# An antibody Fv against an ArsR family regulator

The surface this antibody covers is built from helices, a pair of strands and the loops that join them. An acidic helix end lies on one side, several arginines lie on the other, and hydrophobic side chains are exposed in between. It belongs to an ArsR family transcriptional regulator from Alphaproteobacteria. Every structure and outcome here reflects a computed view of the interface, with nothing measured in a laboratory.

Target sequence: MTSVHATLQRPENTAPIFAALGDPWRLSIVERLGEDGPLPTSRLNGPGSGVTRQGITKHLRVLEQAGLVESFRVGRDRFWRLRVEQLVIARRYLDQVSAEWEDRLARLKSLVEG

Starting antibody: VH: QVQLQESGPGLVKPSETLSLTCTVSGFSVSRGSWHWVRQAPGKGLEWLGVIMAGGRTYYNTPFTSRLTISVDTSKNQFSLKLSSVTAADTAVYYCARYVYFSFQHWGQGTLVTVSS VL: EIVLTQSPDFQSVTPKEKVTITCRASQSIKYLLHWYQQKPDQSPKLLIKHAELLESGIPSRFSGSGSGTDFTLTINSLEAEDAATYYCQQNYSDLPTFGQGTKLEIK

The predicted pose of the binder on its target:
Amino acid sequence: MTSVHATLQRPENTAPIFAALGDPWRLSIVERLGEDGPLPTSRLNGPGSGVTRQGITKHLRVLEQAGLVESFRVGRDRFWRLRVEQLVIARRYLDQVSAEWEDRLARLKSLVEG
Amino acid sequence: QVQLQESGPGLVKPSETLSLTCTVSGFSVSRGSWHWVRQAPGKGLEWLGVIMAGGRTYYNTPFTSRLTISVDTSKNQFSLKLSSVTAADTAVYYCARYVYFSFQHWGQGTLVTVSS
Amino acid sequence: EIVLTQSPDFQSVTPKEKVTITCRASQSIKYLLHWYQQKPDQSPKLLIKHAELLESGIPSRFSGSGSGTDFTLTINSLEAEDAATYYCQQNYSDLPTFGQGTKLEIK
Repeated sequence: MTSVHATLQRPENTAPIFAALGDPWRLSIVERLGEDGPLPTSRLNGPGSGVTRQGITKHLRVLEQAGLVESFRVGRDRFWRLRVEQLVIARRYLDQVSAEWEDRLARLKSLVEG
Repeated sequence: QVQLQESGPGLVKPSETLSLTCTVSGFSVSRGSWHWVRQAPGKGLEWLGVIMAGGRTYYNTPFTSRLTISVDTSKNQFSLKLSSVTAADTAVYYCARYVYFSFQHWGQGTLVTVSS
Repeated sequence: EIVLTQSPDFQSVTPKEKVTITCRASQSIKYLLHWYQQKPDQSPKLLIKHAELLESGIPSRFSGSGSGTDFTLTINSLEAEDAATYYCQQNYSDLPTFGQGTKLEIK
């Protein structure tokens, strides 16, 4: 008997992770830090972003409070980088949802072929 | 697709400067985190250093006095200079791009031999 | 500096065997541990990131596990093309380091 887990295991901090990622500007910051590695705040304020320096700092604090980014200093500059821990939590939750669908499709396939 | 290709002299005399260039295609070198890694014959991988977006560098401790990594945005390249080389610097040199917590793109590597 | 120690240094293997390679970190690196494969005369290739995440295009016979200080790469049914040297690498600290490598050869 598969305990298919009618109740998905959801870490208590899962919803805050998705809430922090639920903004186009914050998604852009995460993508930039993923692709570029650590960046100073000034490089995140690029032309065409539409976000002021004060706006970008607010977004970084939201991401930081969710544990998705962290800052550190290199000389006088403050750099930001991604933290992997919360992204892994979010990925594992989505994998659980995906696995549930795959199991249901496999059972349906078995019924149709039987 | 991001591609990296090392180039430079394959033979360098002792006490001189080893100079290599990595040509980047499919991505702007002005973005990203650009690394050099080497591998002495029959040995493992040794991380040398990085140049980050914004121009800041970090070098592995044994190389802090001899290593310079720089970027040329007009040619979409980044470069390695290692001064005062000895036979111990004979290795295959790789350039690599760090993306989302790991080295996902590597050049094919170029052998540099330090010999009289 | 975080030292990564792999075991074994060398293993002679038979196709279809299950092969296990270990990597031990000198301090906890949580799960910030990656595995690379390097075939002769080729550059390293990312296999597994964050201890357990299989990179796109890598065969499912490869898997990874572990956290903290002890990590394992497993090849469930070895194929001849898996003859290579395998490296672990950490980026928990600002100075990435690699394990010394584990060479797999076909008997």

Numbering is sequential along each chain and follows no antibody scheme. Antibody residues are marked heavy or light. Each design is made from, and compared with, the best so far, called the incumbent.

## Heavy CDR1 and the acidic helix end

The first design carries heavy R31N, and computed binding goes down sharply. In the starting model, heavy Arg31 lies against target Asp36 and forms a salt bridge with it, despite the like charge of target Arg32 nearby. Asparagine is shorter and neutral, so losing that bridge is a plausible cause. The variant cannot be placed reliably on the target, which leaves its contacts unknown.

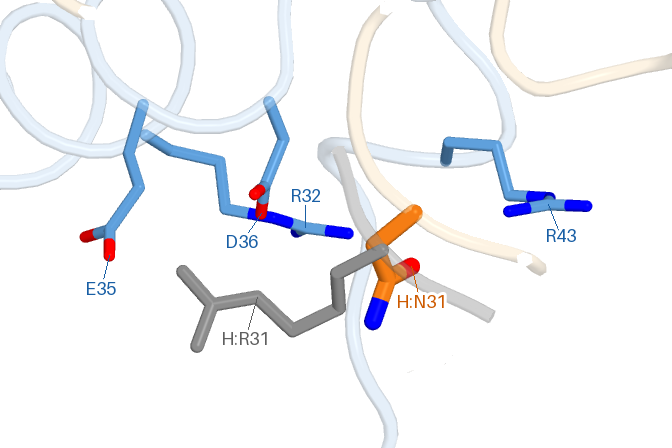
Heavy R31N near target Arg32, Glu35, Asp36 and Arg43, with the old side chain in gray, the new one in orange and target residues in blue. Here and below, any dashes link polar atoms that lie close in one sampled model; the discussion ignores those that don't recur across predictions.

With heavy R31Y/light E52W, predicted affinity is far lower. Besides removing the arginine, this design takes away light Glu52, the CDR2 residue that pairs with target Arg91 and Arg92. Neutral aromatic rings cannot reproduce those salt bridges, and no dependable binding arrangement emerges. The cost of the light replacement cannot be separated from that of the heavy one.

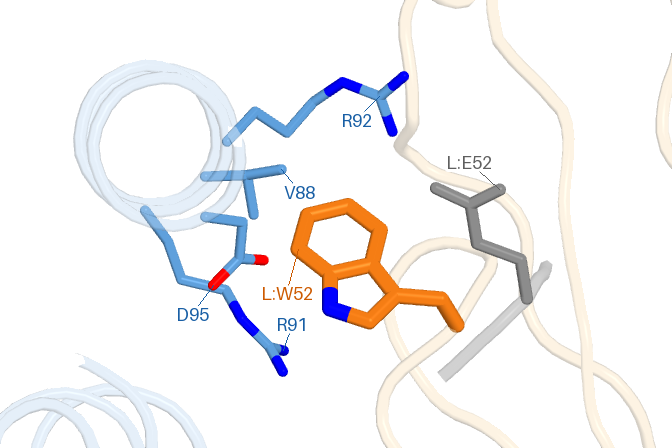
Light E52W beside target Val88, Arg91, Arg92 and Asp95.

Heavy R31Q/heavy A53M comes out far behind in the prediction. Heavy Ala53, in CDR2, only grazes target Pro38 to Pro40, Arg43 and Phe79, and methionine may crowd that space, though the new complex is too uncertain to tell. All three designs so far lack heavy Arg31, which suggests that its long, positive side chain matters.

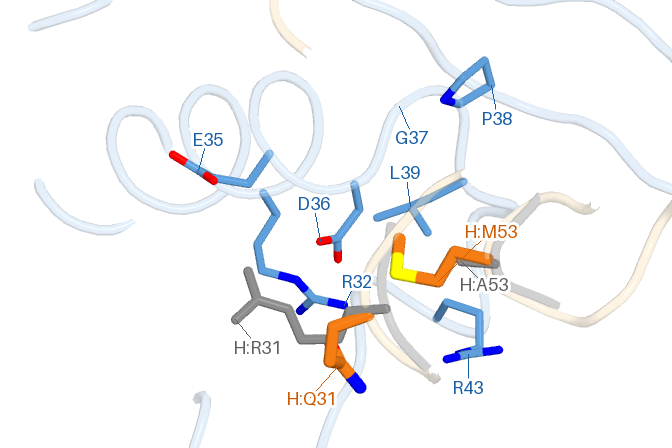
Heavy R31Q/heavy A53M laid onto the earlier design's pose, near target Arg32, Glu35 to Leu39 and Arg43.

## The CDR3 loops at the centre

The next design combines heavy F101L/light D94L, and the modelled interface improves. Heavy Phe101 rests against target Leu82, Arg83, Val84 and Leu87, whereas the leucine meets target Arg81. Light Asp94 gives up its salbridge with that arginine, and its replacement reaches target Phe72 and Val74, a hydrophobic patch suited to leucine.

The antibody also shifts. Heavy Tyr58 gains contact with target Phe79 and light Lys30 pairs with target Glu70, while heavy Arg56 leaves target Val74 and Phe79. This comparison cannot divide the credit between the replacements. Both are carried forward in the new incumbent.

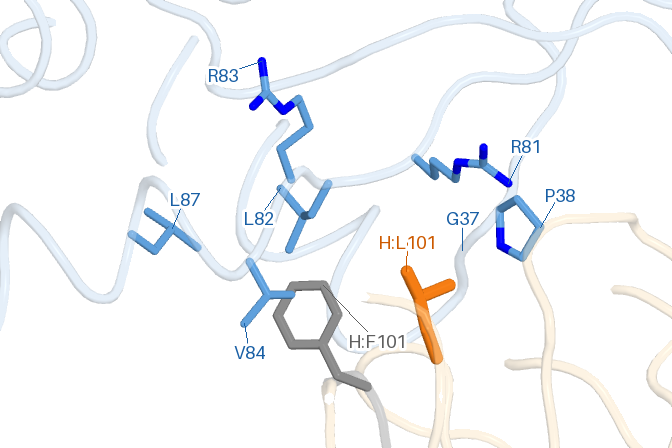
Heavy F101L among target Pro38, Arg81 to Val84 and Leu87.

Computed binding goes down with heavy Y100V. Heavy Tyr100 makes a backbone-to-backbone hydrogen bond with target Gly34 and lies against both that residue and target Leu82. Valine keeps the interactions with the glycine but no longer reaches the leucine. The position probably needs a side chain large enough to span the two.

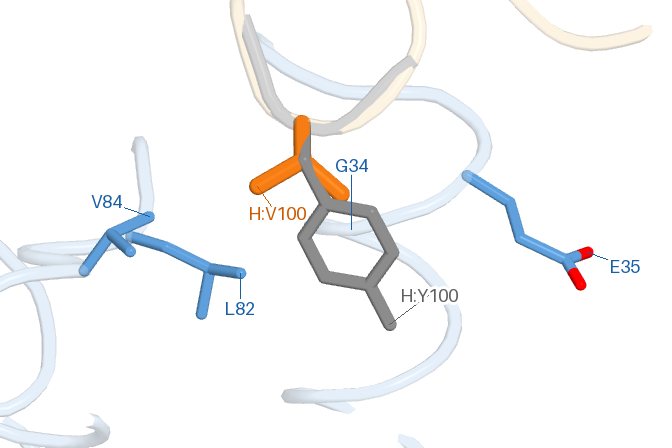
Heavy Y100V with target Gly34, Glu35, Leu82 and Val84.

Heavy V99I leaves predicted affinity about the same. The valine only brushes target Gly34 and Glu35, and the longer isoleucine settles against the glutamate. Elsewhere, heavy Met52 loses target Pro38 and Phe79, and heavy Tyr58 loses target Val74. The gain and losses may cancel, and the incumbent stays.

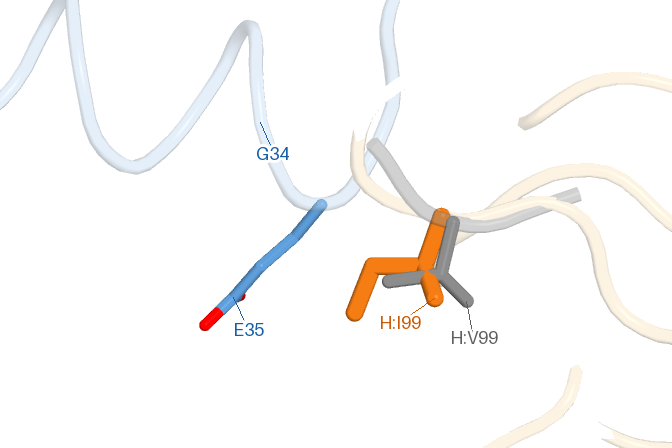
Heavy V99I next to target Gly34 and Glu35.

With heavy Y98E, computed binding goes up sharply. Local contacts do not explain this: the tyrosine makes only glancing contact with target Glu35, Gly37 and Pro38, and the glutamate just grazes the first of these.

The antibody as a whole moves, however. Heavy Ser30 regains a backbone hydrogen bond to target Arg43, heavy Ser33 takes over from heavy Gly32 in bonding to target Asp36, and heavy Arg56 returns to target Val74. The recently gained contacts of heavy Tyr58 and light Lys30 disappear. The benefit may therefore come from how the loops are seated. This design becomes the incumbent.

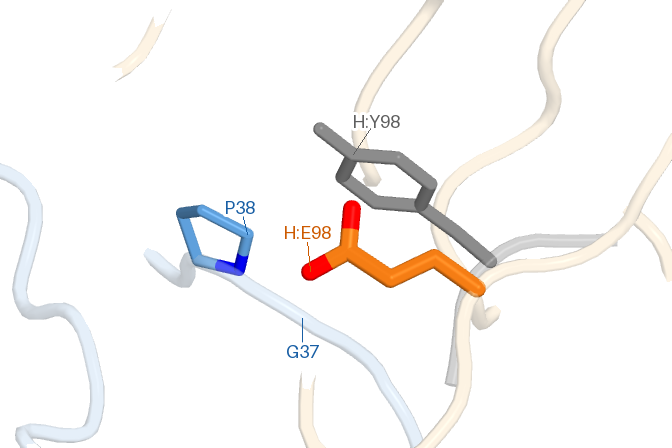
Heavy Y98E near target Gly37 and Pro38.

## Heavy CDR2 and the tip of heavy CDR3

Heavy R56A comes out level in the prediction. Like the arginine, alanine at this CDR2 position touches target Val74 and Phe79, so the atoms nearest the backbone may supply the useful packing. Light Tyr31 loses contact with target Glu85 at no evident cost. The incumbent keeps its arginine.

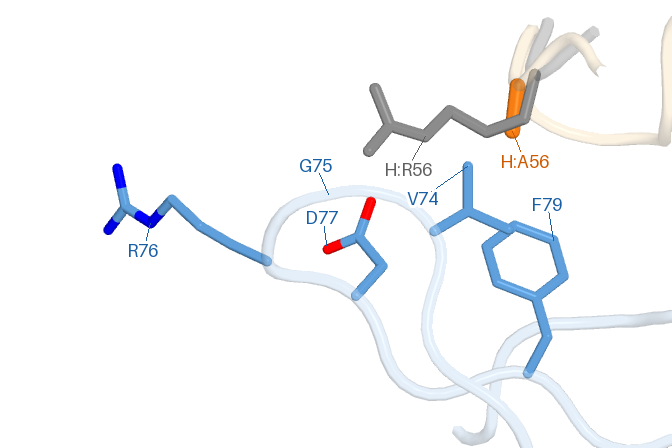
Heavy R56A beside target Val74 to Asp77 and Phe79.

Heavy L101F restores the starting residue in CDR3, and the modelled interface deteriorates. Here the leucine touches target Val84, and phenylalanine adds target Leu82. Yet heavy Arg97 loses its salbridge to target Glu35, and heavy Arg31 takes up that partner while approaching the like charge of target Arg32. The rigid ring may unsettle the neighbouring polar contacts. Tested alone in this background, leucine is preferred, and it stays.

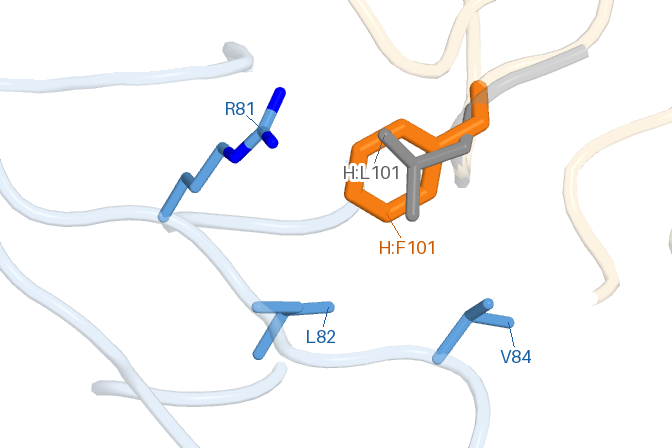
Heavy L101F with target Arg81, Leu82 and Val84.

Predicted affinity is essentially unchanged by heavy G54E. The CDR2 glycine hardly reaches target Arg43, whereas glutamate forms a salt bridge with it and rests on target Pro40. However, heavy Ser30 loses its hydrogen bond to the same arginine. One polar partner seems to displace another, and the replacement is not kept.

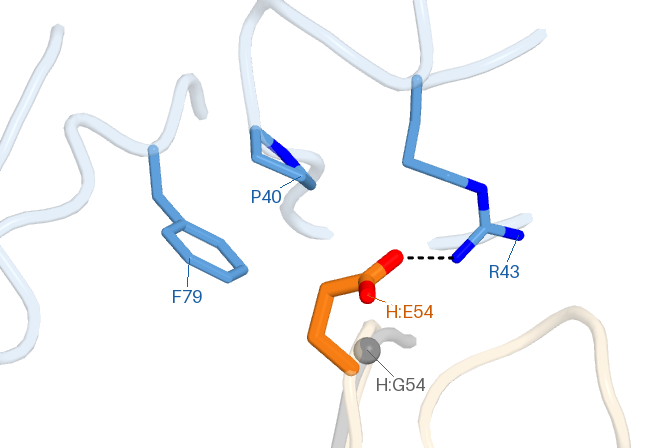
Heavy G54E near target Pro40, Arg43 and Phe79.

## Light CDR3 and the two CDR1 loops

With light S93L, computed binding holds steady. This CDR3 position trades a backbone hydrogen bond to target Arg81 for hydrophobic contact with target Phe72. The antibody shifts, gaining hydrogen bonds from heavy Gly32 to target Asp36 and from heavy Tyr58 to target Asp77, while heavy Ser30, Ser33 and Arg56 each lose a contact. The exchange appears even, and the incumbent stands.

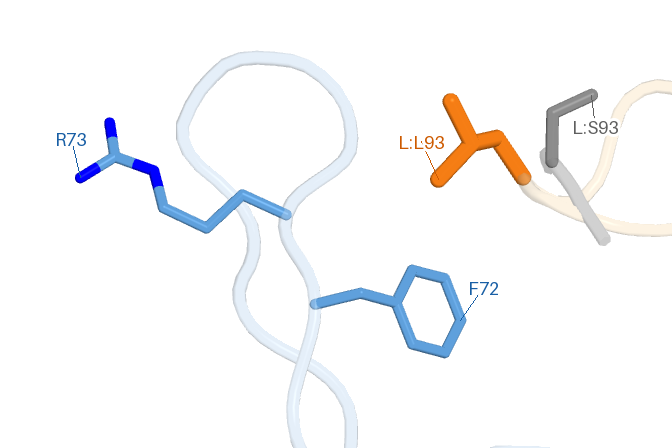
Light S93L by target Phe72 and Arg73, with the old binder laid onto the new pose.

Light L32N comes out ahead in the prediction. The CDR1 leucine lies against target Val84 and Glu85, while asparagine only skims the valine. Reduced contact does not itself explain a gain. One possibility is that a polar amide is a better neighbour for the target's carboxylate, which is costly to shield from water. Light Asn32 joins the incumbent.

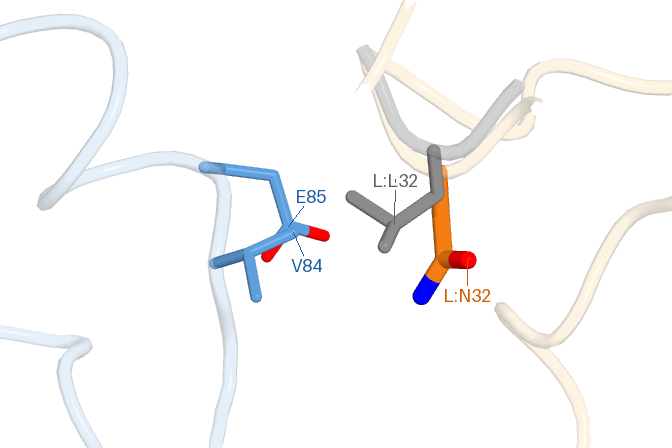
Light L32N beside target Val84 and Glu85.

For heavy G32R, predicted affinity is much lower. The CDR1 glycine sits at the fringe of target Glu35 and Asp36. Arginine adds hydrogen bonds to the backbone of target Gly34 and Glu35, and its own backbone bonds to target Asp36. The antibody moves, breaking the contacts of heavy Ser30, Ser33 and Arg56 with target Arg43, Asp36 and Val74, respectively.

Those same losses are tolerated with light S93L, so they cannot be the whole cause. A bulky residue in place of glycine may strain the loop, whatever bonds it adds. The glycine stays.

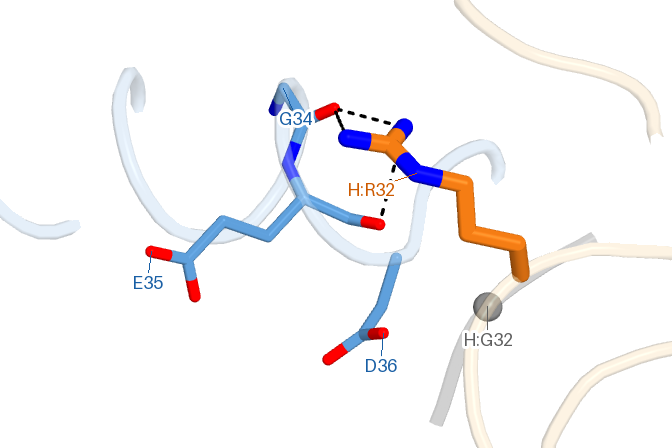
Heavy G32R with target Gly34, Glu35 and Asp36.

## Around target Arg81 to Val84

The modelled interface is about as good with light N91P. Light Asn91, in CDR3, bonds to target Arg81 through both backbone and side chain. Proline retains only the backbone bond, while light Asn32 gains a hydrogen bond to target Glu85, which may compensate. The incumbent is unchanged.

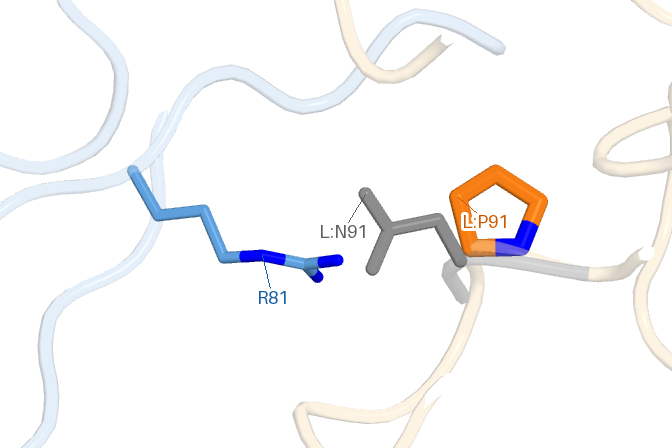
Light N91P next to target Arg81.

Heavy Y100H sends computed binding steeply down. In the incumbent, the tyrosine lies across target Gly34, Glu35 and Leu82. Histidine yields no trustworthy placement, so there are no new contacts to compare. Together with the valine result, this suggests that neither a smaller, more polar ring nor a short hydrophobic group can stand in for tyrosine, which is retained.

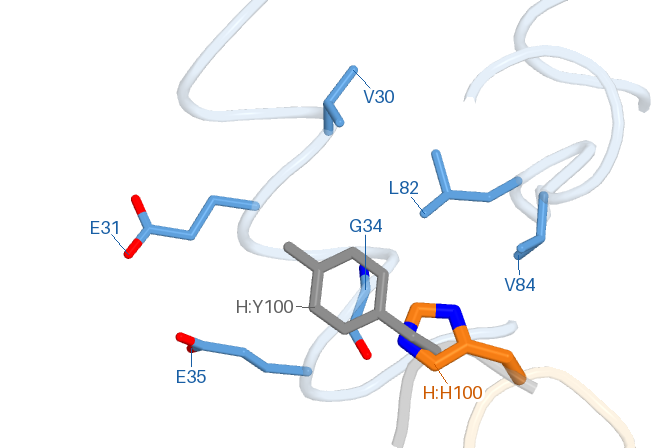
Heavy Y100H among target Val30, Glu31, Gly34, Glu35, Leu82 and Val84.

Heavy L101I ties with the incumbent in the prediction and is not adopted. Isoleucine keeps the leucine's contacts with target Arg81 and Val84 and adds target Leu82. A few others lapse, including the salt bridge from light Glu52 to target Arg91. Since phenylalanine also reaches target Leu82, its disadvantage more likely lies in its size or shape than in that contact.

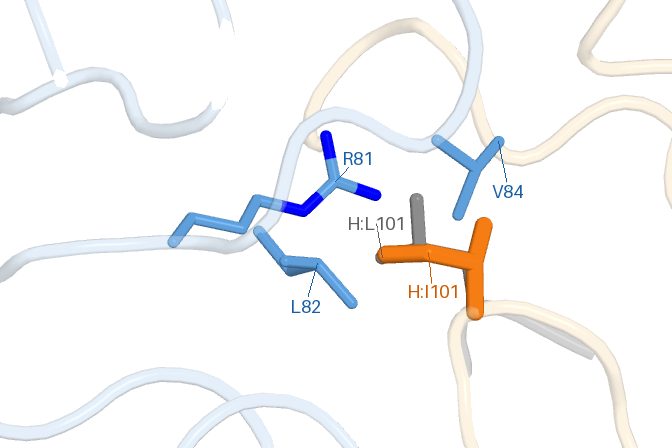
Heavy L101I beside target Arg81, Leu82 and Val84.

With light Y92H, predicted affinity is lower. Light Tyr92, in CDR3, bonds through its backbone to target Arg81 and Arg83 and lies against the latter. Histidine keeps only the bond to target Arg81, and a new one from light Asn32 to target Glu85 does not make up the difference. The larger ring probably offers the arginine a better surface, and the tyrosine stays.

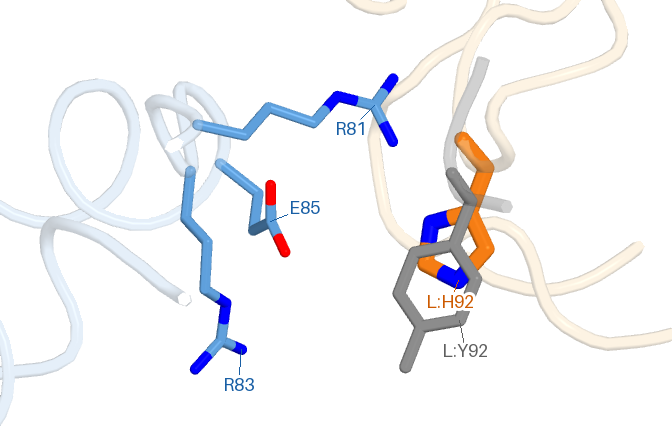
Light Y92H near target Arg81, Arg83 and Glu85.

## The whole interface

The best design overall carries heavy Y98E/heavy F101L/light L32N/light D94L. Its predicted affinity is far higher than that of the start, and its interface is modelled with confidence.

Final antibody: VH: QVQLQESGPGLVKPSETLSLTCTVSGFSVSRGSWHWVRQAPGKGLEWLGVIMAGGRTYYNTPFTSRLTISVDTSKNQFSLKLSSVTAADTAVYYCAREVYLSFQHWGQGTLVTVSS VL: EIVLTQSPDFQSVTPKEKVTITCRASQSIKYNLHWYQQKPDQSPKLLIKHAELLESGIPSRFSGSGSGTDFTLTINSLEAEDAATYYCQQNYSLLPTFGQGTKLEIK

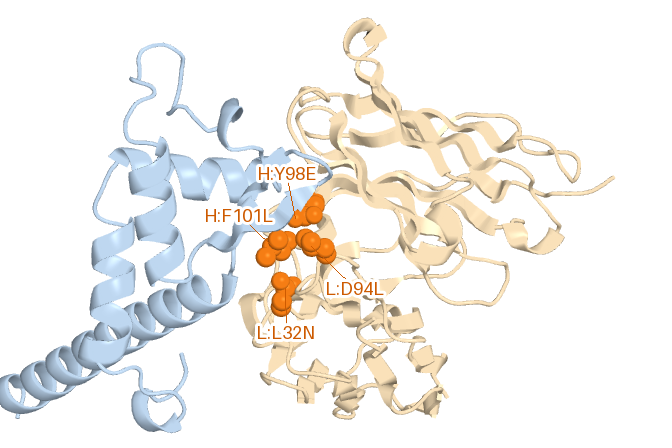
The whole final complex, with the target in pale blue, the binder in pale orange and side chains that differ from the start as orange spheres.

The predictions favor matching charges on either side of the site. Heavy Arg31 and Arg97 meet target Asp36 and Glu35, respectively, and light Glu52 meets target Arg91 and Arg92. Of these, heavy Arg31 has the most direct support, since heavy Arg97 is never varied and light Glu52 never alone.

In between, they favor tyrosine at heavy 100, spanning target Gly34 and Leu82, and at light 92, against target Arg83. Heavy 101 does best with leucine or isoleucine beside target Arg81 and Val84. The light CDR3 backbone holds target Arg81, while heavy Met52 and light Leu94 cover target Phe79 and Phe72, though their individual contributions are untested. Glutamate at heavy 98 and asparagine at light 32 are preferred despite making little contact.

The choices to avoid, by these predictions, are a neutral residue at heavy 31, arginine in place of heavy Gly32, phenylalanine at heavy 101, and smaller substitutes for heavy Tyr100 or light Tyr92. Extra contact at heavy 54 or heavy 99 brings no net gain, so each new contact has to be weighed against what the rest of the interface gives up.